A leucine, set among the alanines of one helix, lies in the middle of the binding site on the target, a YdhG-like domain-containing protein from Micrococcales. The sequence used here may be just one domain of that protein.

Target: MSPTKKRTSTRSSEVLSDAEKAAMKETVAERRARAKGAKAEDDVAAVLAAIAKMADDDRALCARLHEVITGAAPDLAPRTWYGMPAYAKDGKVLLAVKNSGKFGMRYTSLEFQDVARLDDGSMWPVSWAVQELTTAGEKQVADLVRRAVG

Starting design, a 94-residue minibinder: GLRFVKAENPEEFKETLKEMIKEAKENGTLVVHPEKDGRFIIARIKRTENGSIDAILLTDVSKEELKEIIEELKKEGLEKEAKKFEKVLKEAEQ

This is the structural model for those sequences.
Amino acid sequence: MSPTKKRTSTRSSEVLSDAEKAAMKETVAERRARAKGAKAEDDVAAVLAAIAKMADDDRALCARLHEVITGAAPDLAPRTWYGMPAYAKDGKVLLAVKNSGKFGMRYTSLEFQDVARLDDGSMWPVSWAVQELTTAGEKQVADLVRRAVG
Amino acid sequence: GLRFVKAENPEEFKETLKEMIKEAKENGTLVVHPEKDGRFIIARIKRTENGSIDAILLTDVSKEELKEIIEELKKEGLEKEAKKFEKVLKEAEQ
Repeated sequence: MSPTKKRTSTRSSEVLSDAEKAAMKETVAERRARAKGAKAEDDVAAVLAAIAKMADDDRALCARLHEVITGAAPDLAPRTWYGMPAYAKDGKVLLAVKNSGKFGMRYTSLEFQDVARLDDGSMWPVSWAVQELTTAGEKQVADLVRRAVG
Repeated sequence: GLRFVKAENPEEFKETLKEMIKEAKENGTLVVHPEKDGRFIIARIKRTENGSIDAILLTDVSKEELKEIIEELKKEGLEKEAKKFEKVLKEAEQ
């Protein structure tokens, strides 16, 4: 269940890193906002706020990913998920963008979830590492998102 | 696109805020988002005809700056937005 922590120091009595604890607090707040009937504009603002708080390189990459994703699949609903930019189909997260700085990773990850229609035989990829977006990379992401939406 | 403007540049901040208010009077949605550090993000959000999102964000807005923004919203006749922002400010002050 827990996201694996590799770059955070954990105290001997804790199971979760500080980054993992923060993500759990984010999901509690996100669920409370949903229960109160958060409007679509509030959800978009939360995603954009999450991107705005990233370090410069992550912010530039994730802002561009946001534009590519929403342009490719305009019916997806942006919202935060564990404090990350995410994009939902029919109320379920289809894709989350895990920026490199959030958990101290070498790359940003596109994390497709259970509802993504990427099925191909008996095994298929659901996560992609992104260090930068070239023009070809943007087309690849747009194609993946359109496939995932089905 | 997405445009991010930090509150640390007072002239750019004020000009951007004026642009955001002008657009909100015509066709915009203004949203305030509280941050854990006691600061705020103000966003003007607009969906394009193809469903993409255009937005301008003022980031790192202090409580004092938010109070000034609320008064400017009232001056400009945006009372519903001002009340929403006041509610967020009051919740953050608790």

All structures and binding effects below come from computational prediction, and none has been measured.

The starting binder faces the target with four strands. On strand 1, L2 lies against target L48, A63, H66 and E67 and makes a backbone hydrogen bond to E67, while F4 meets target A52, R59 and A63. Strand 2 lines up T29, V31, H33 and E35 along the target helix running from E41 to K53. Strands 3 and 4 add I41, I45, I53 and L57, which between them cover target V44, A45, L48 and A49. Every mutation is in the binder and is made on the running best.

## Variant 1: A55->V

Under A55->V, the interface is predicted to become much weaker. A55, on strand 4, only grazes target L48, and with valine the binder has no reliable placement. The two extra methyl groups may crowd a space that fits only a small residue. The starting design remains the running best.

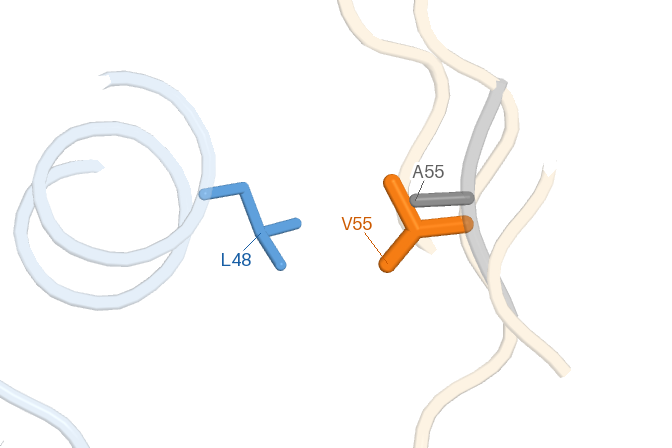
A55->V beside target L48, with the old side chain in gray, the new one in orange and target residues in blue. In every panel, a dashed line is a polar contact in that particular model; the text counts only contacts that most of the models share.

## Variant 2: I41->V

Predicted affinity class for I41->V: improved. This strand 3 position rests on target A49 both before and after. Valine keeps the branched, nonpolar shape with one carbon fewer, which may let the sheet settle more comfortably on the helix, although the unchanged contact cannot confirm that. V41 is carried forward.

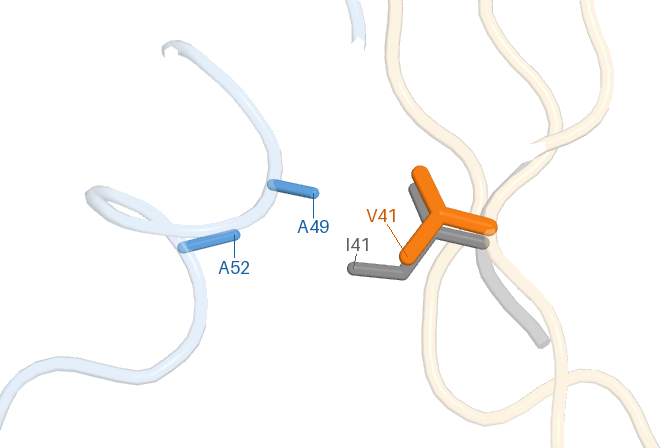
I41->V with target A49 and A52.

## Variant 3: L2->N + T29->N

In the model, L2->N + T29->N appears to impair binding severely. N2 keeps the backbone hydrogen bond to target E67 but loses the leucine's packing against L48, A63, H66 and E67. On strand 2, N29 still meets target E41 as threonine does. The lost nonpolar cover at position 2 is the likelier cause, though neither mutation is tested alone. Both are dropped.

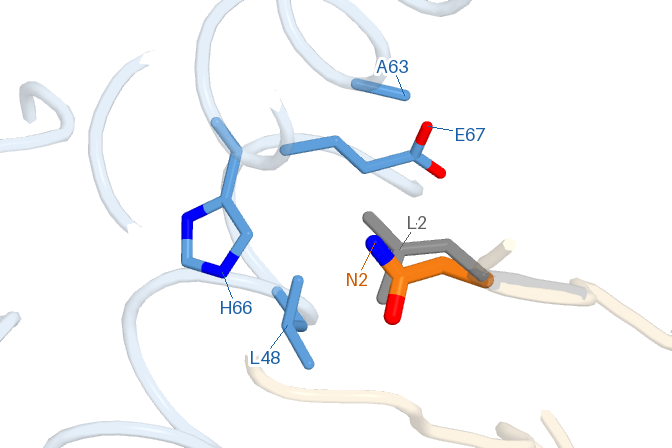
L2->N among target L48, A63, H66 and E67.

## Variant 4: L2->V + H33->W

In the computed complex, the L2->V + H33->W variant binds far less favorably than the running best. It yields no dependable pose, so new contacts cannot be read. Valine may be too short for the patch around target L48 and A63, and tryptophan too bulky where H33, on strand 2, lies over target A46 and A49. Neither is kept.

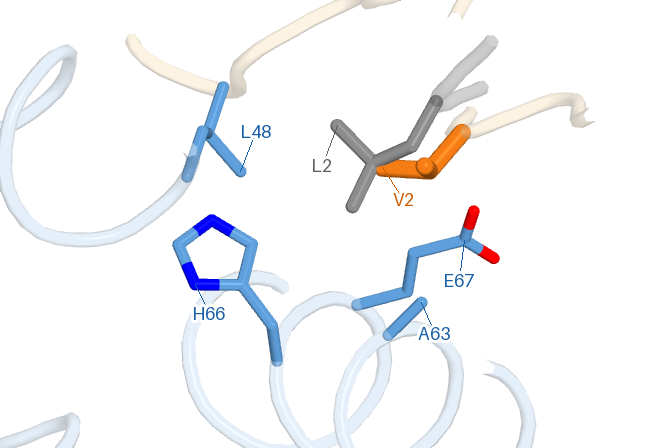
L2->V with target L48, A63, H66 and E67.

## Variant 5: H33->E

Flagging H33->E: probably much looser than the running best, by prediction. Histidine covers target A46 and A49, whereas the glutamate variant cannot be placed with confidence. This single mutation shows that position 33 is sensitive in its own right. Plausibly, two alanine methyl groups suit a flat ring and offer nothing to compensate a partly buried carboxylate. H33 stays.

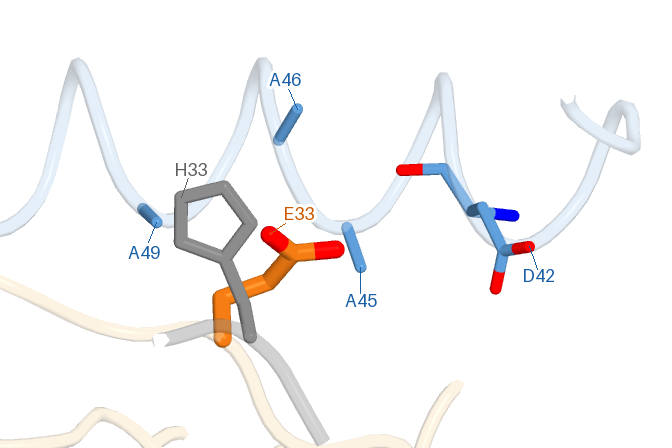
H33->E near target D42, A45, A46 and A49.

## Variant 6: T29->R + V31->M

Under T29->R + V31->M, the interface is expected to weaken sharply. Both original strand 2 residues touch target E41, and V31 also reaches A45; the variant's pose is uncertain. Arginine beside a glutamate looks attractive on charge alone, but both mutations replace short, strand-favoring side chains with long, flexible ones that may not fit so near the helix. The pair is discarded.

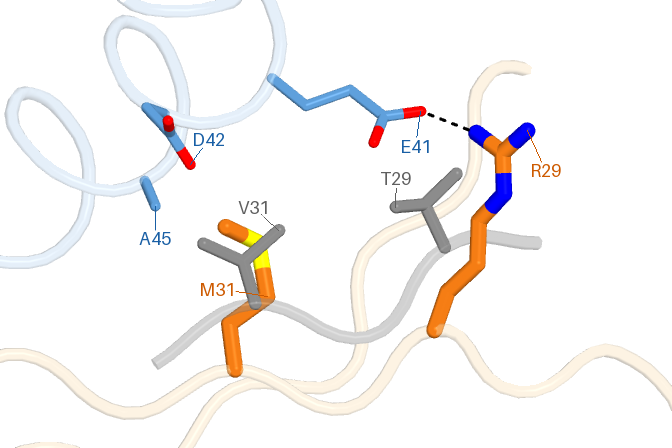
T29->R + V31->M opposite target E41, D42 and A45.

## Variant 7: E35->D

Predicted affinity class for E35->D: heavily compromised. On strand 2, E35 lies against target K53 and forms a salt bridge with it. D35 retains both interactions, so the contacts do not explain the loss. A side chain shorter by one methylene might hold the charge pair in a poorer geometry. E35 is retained.

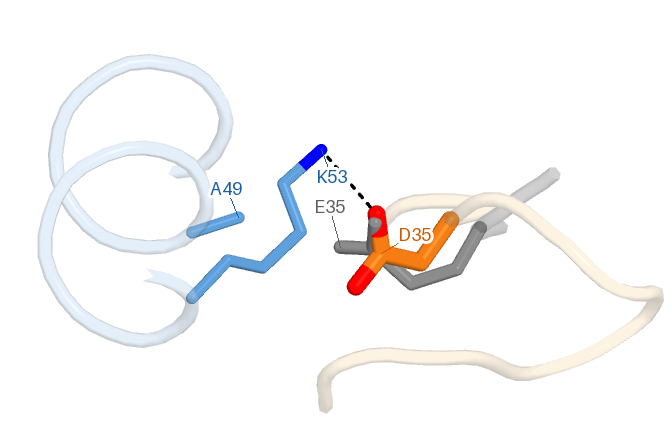
E35->D with target A49 and K53.

## Variant 8: I45->V

I45->V appears to impair modelled binding greatly. Binder I45, on strand 3, spans target V44 and A45, while valine reaches only V44. Farther along the interface, binder E35 also stops packing against target K53. The same trimming that helps at position 41 removes a contact here and may shift how the sheet sits. I45 stays.

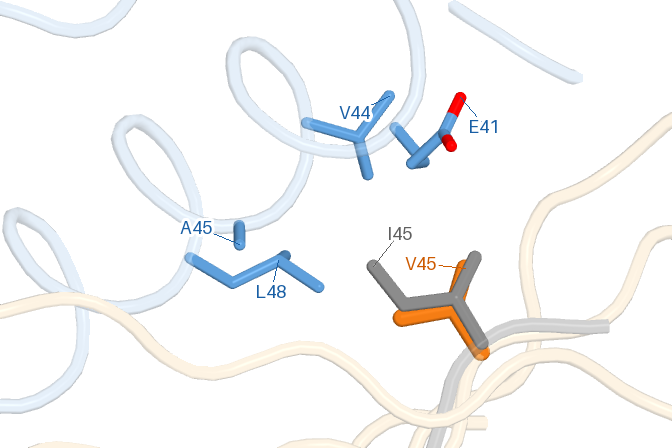
I45->V facing target E41, V44, A45 and L48.

## Variant 9: H33->M + L57->F

As modelled, the H33->M + L57->F variant binds much less favorably than the running best. Beforehand, H33 covers target A46 and A49, and L57 on strand 4 touches target L48; afterwards, no trustworthy arrangement emerges. Losing the histidine ring, pushing a phenyl ring against L48, or both could be responsible. Neither mutation goes forward.

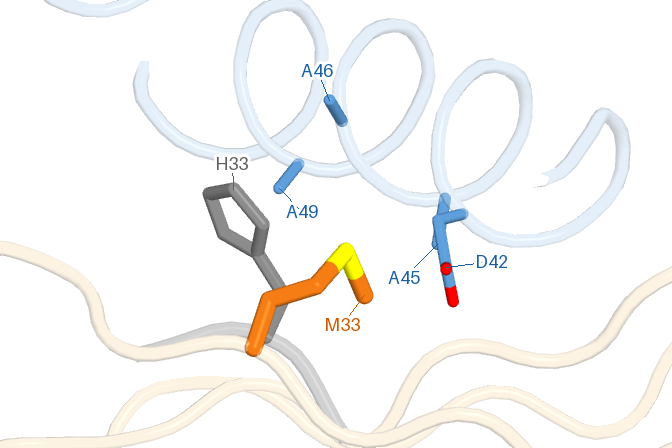
H33->M with target D42, A45, A46 and A49, the variant superimposed on the earlier design's pose.

## Variant 10: H33->Y + G51->L

Flagging H33->Y + G51->L: expected to be far looser than the running best. G51, on strand 4, only brushes target P74, and the variant's position on the target is unresolved. Tyrosine keeps a ring at position 33 but may be too long for the space over target A46 and A49. Leucine could also disturb a backbone shape that glycine permits. Both are set aside.

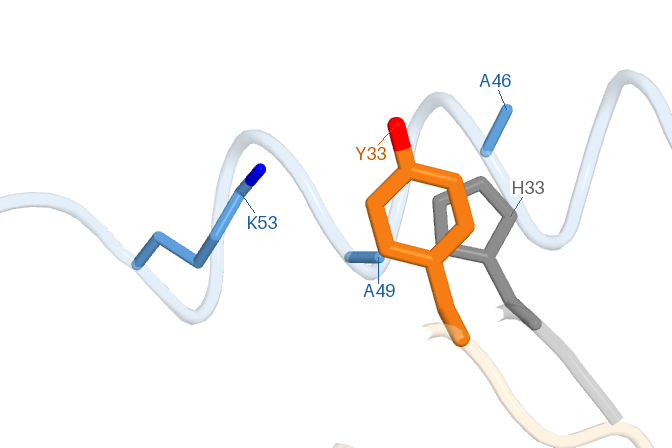
H33->Y near target A46, A49 and K53.

## Variant 11: R47->V

Under R47->V, the computed interface becomes weaker, though the setback is less severe than the preceding ones. R47, on strand 3, makes glancing contact with target loop residue P74, and valine has no lasting contact with the target. Arginine's reach and polar tip may be useful at this rim. R47 is kept.

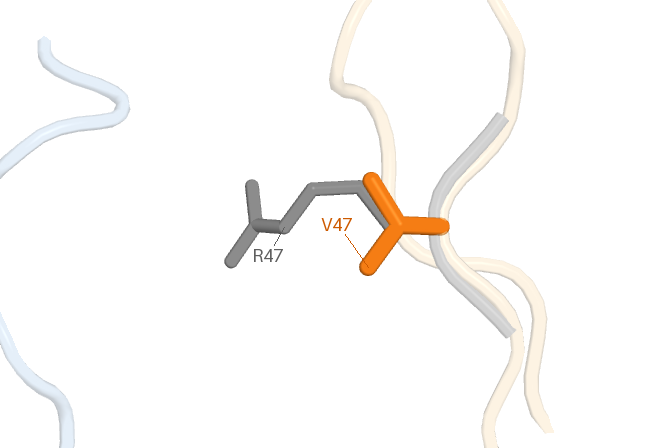
R47->V, with the old binder superimposed on the new pose and no target residue near enough to draw.

## Variant 12: L2->H + F4->V

Predicted affinity class for L2->H + F4->V: severely compromised. In the running best, L2 contacts target L48, A63, H66 and E67, and F4 contacts I51, A52, R59 and A63. The variant has no credible pose. A more polar residue at 2 and a smaller one at 4 probably strip strand 1 of its hydrophobic grip, but their shares cannot be separated. Both are dropped.

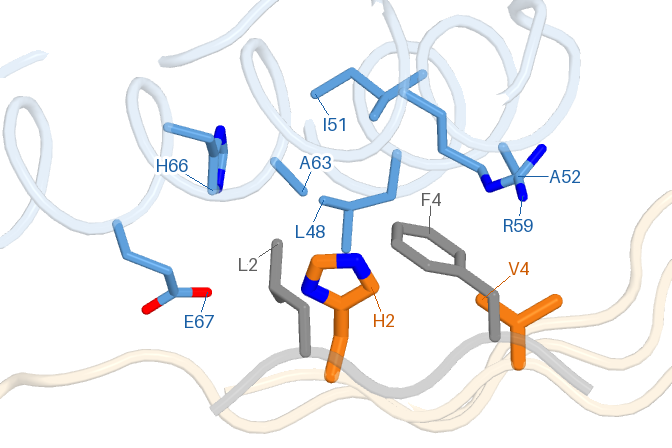
L2->H + F4->V among target L48, I51, A52, R59, A63, H66 and E67.

## Variant 13: D37->E + I42->L

D37->E + I42->L appears to improve predicted binding. Neither loop position 37 nor strand 3 position 42 holds a stable contact with the target, before or after, so the contacts offer no explanation. Either conservative change might adjust the binder's own fold near E35 and V41. Both are carried into the new running best.

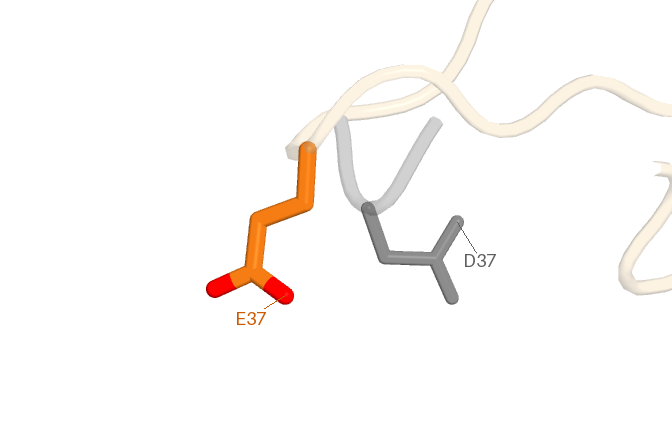
D37->E, with no target residue close enough to show.

## Variant 14: I53->Y

In the predicted complex, the I53->Y variant binds about as favorably as the running best. On strand 4, isoleucine touches only target V44. Tyrosine extends to target T70 and P78 as well, and binder S52 gains a hydrogen bond to T70. The broader footprint brings no clear benefit in this variant, so it is not adopted.

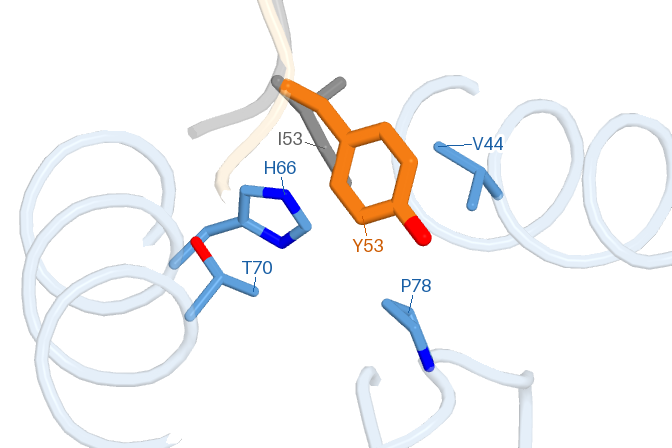
I53->Y with target V44, H66, T70 and P78.

## Variant 15: K14->M

Flagging K14->M: probably indistinguishable from the running best in predicted affinity. Position 14 is on the binder's first helix, where neither side chain consistently reaches the target. A salt bridge appears elsewhere, between binder K84 and target D42, without an evident gain. K14 remains.

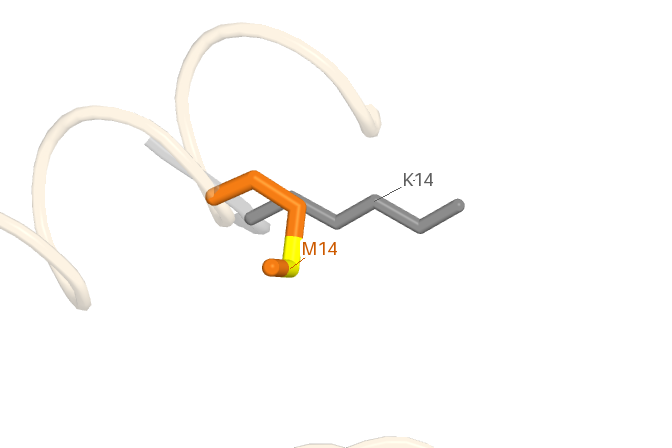
K14->M, with no target residue within drawing range.

## Variant 16: G1->N + H33->M

Under G1->N + H33->M, the interface is predicted to become far weaker. The terminal G1 just skims target E67, H33 lies on target A46 and A49, and the variant has no settled pose. Methionine at 33 has now fared poorly with two different partner mutations, which casts suspicion on it without isolating it. The running best is unchanged.

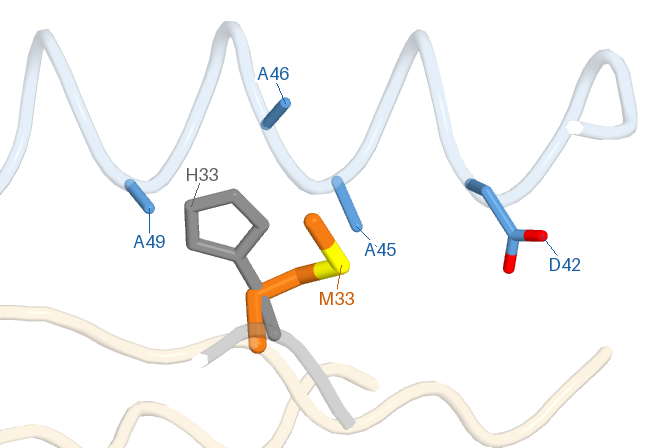
H33->M opposite target D42, A45, A46 and A49.

## Variant 17: V32->L + I53->Y

Predicted affinity class for V32->L + I53->Y: improved. Y53 again adds target T70 and P78 to the existing V44 contact. Position 32, on strand 2, makes no persistent target contact as valine or leucine. Since I53->Y alone is about neutral on the same background, V32->L makes the difference, either by itself or together with the tyrosine, perhaps through packing within the binder. Both are kept.

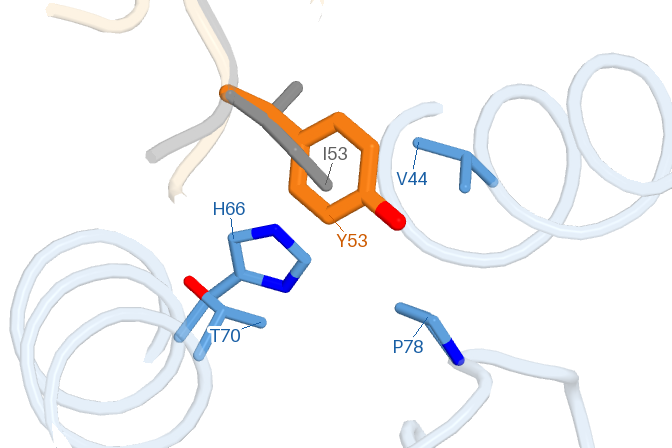
I53->Y beside target V44, H66, T70 and P78.

## Final design

Variant 17 is the best overall, carrying V32->L + D37->E + I41->V + I42->L + I53->Y. It is predicted to bind far better than the starting design, and its interface is modelled with confidence.

Final sequence: GLRFVKAENPEEFKETLKEMIKEAKENGTLVLHPEKEGRFVLARIKRTENGSYDAILLTDVSKEELKEIIEELKKEGLEKEAKKFEKVLKEAEQ

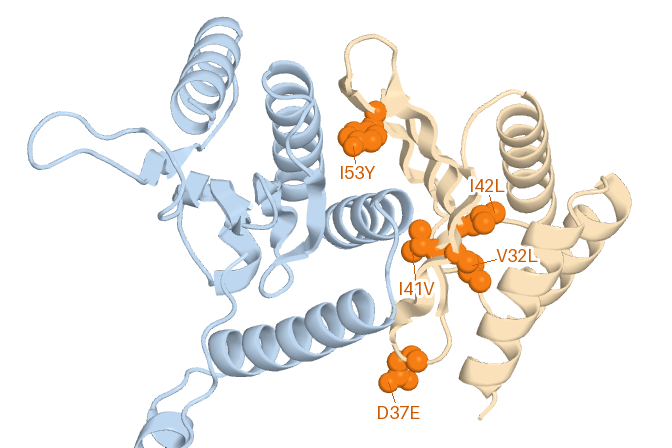
The whole final complex, with the target in pale blue, the binder in pale orange and side chains that differ from the start as orange spheres.

## What this target wants

The predictions favor a closely fitted, mostly nonpolar sheet against the target's helices. On strand 1, that means leucine at 2 and phenylalanine at 4, covering the patch around target L48 and A63, with a backbone hydrogen bond to E67. Along the alanine-rich helix, size appears decisive: binder position 41 prefers valine to isoleucine, 45 prefers the reverse, and 55 does better as a small alanine. Binder T29, V31 and L57 are worth keeping, though they are changed only in pairs.

Histidine is favored at binder position 33, over target A46 and A49. Every variant that replaces it fares much worse, although only glutamate is tested alone. At the edges, the predictions favor long polar side chains: E35 pairs with target K53, and R47 hydrogen-bonds to the backbone of target P74 in the final model. There, binder Y53 covers target V44, T70 and P78, and S52 hydrogen-bonds to T70, but the tyrosine comes with a gain only alongside L32.

The changes to avoid are shortening binder E35, I45 or R47, placing polar or charged groups on the nonpolar patches, and probably adding bulk against the alanine-rich helix. Conservative mutations outside the contact surface, as in L32 and the E37 and L42 pair, are worth exploring, since predicted affinity can rise without a new contact and stay level with one.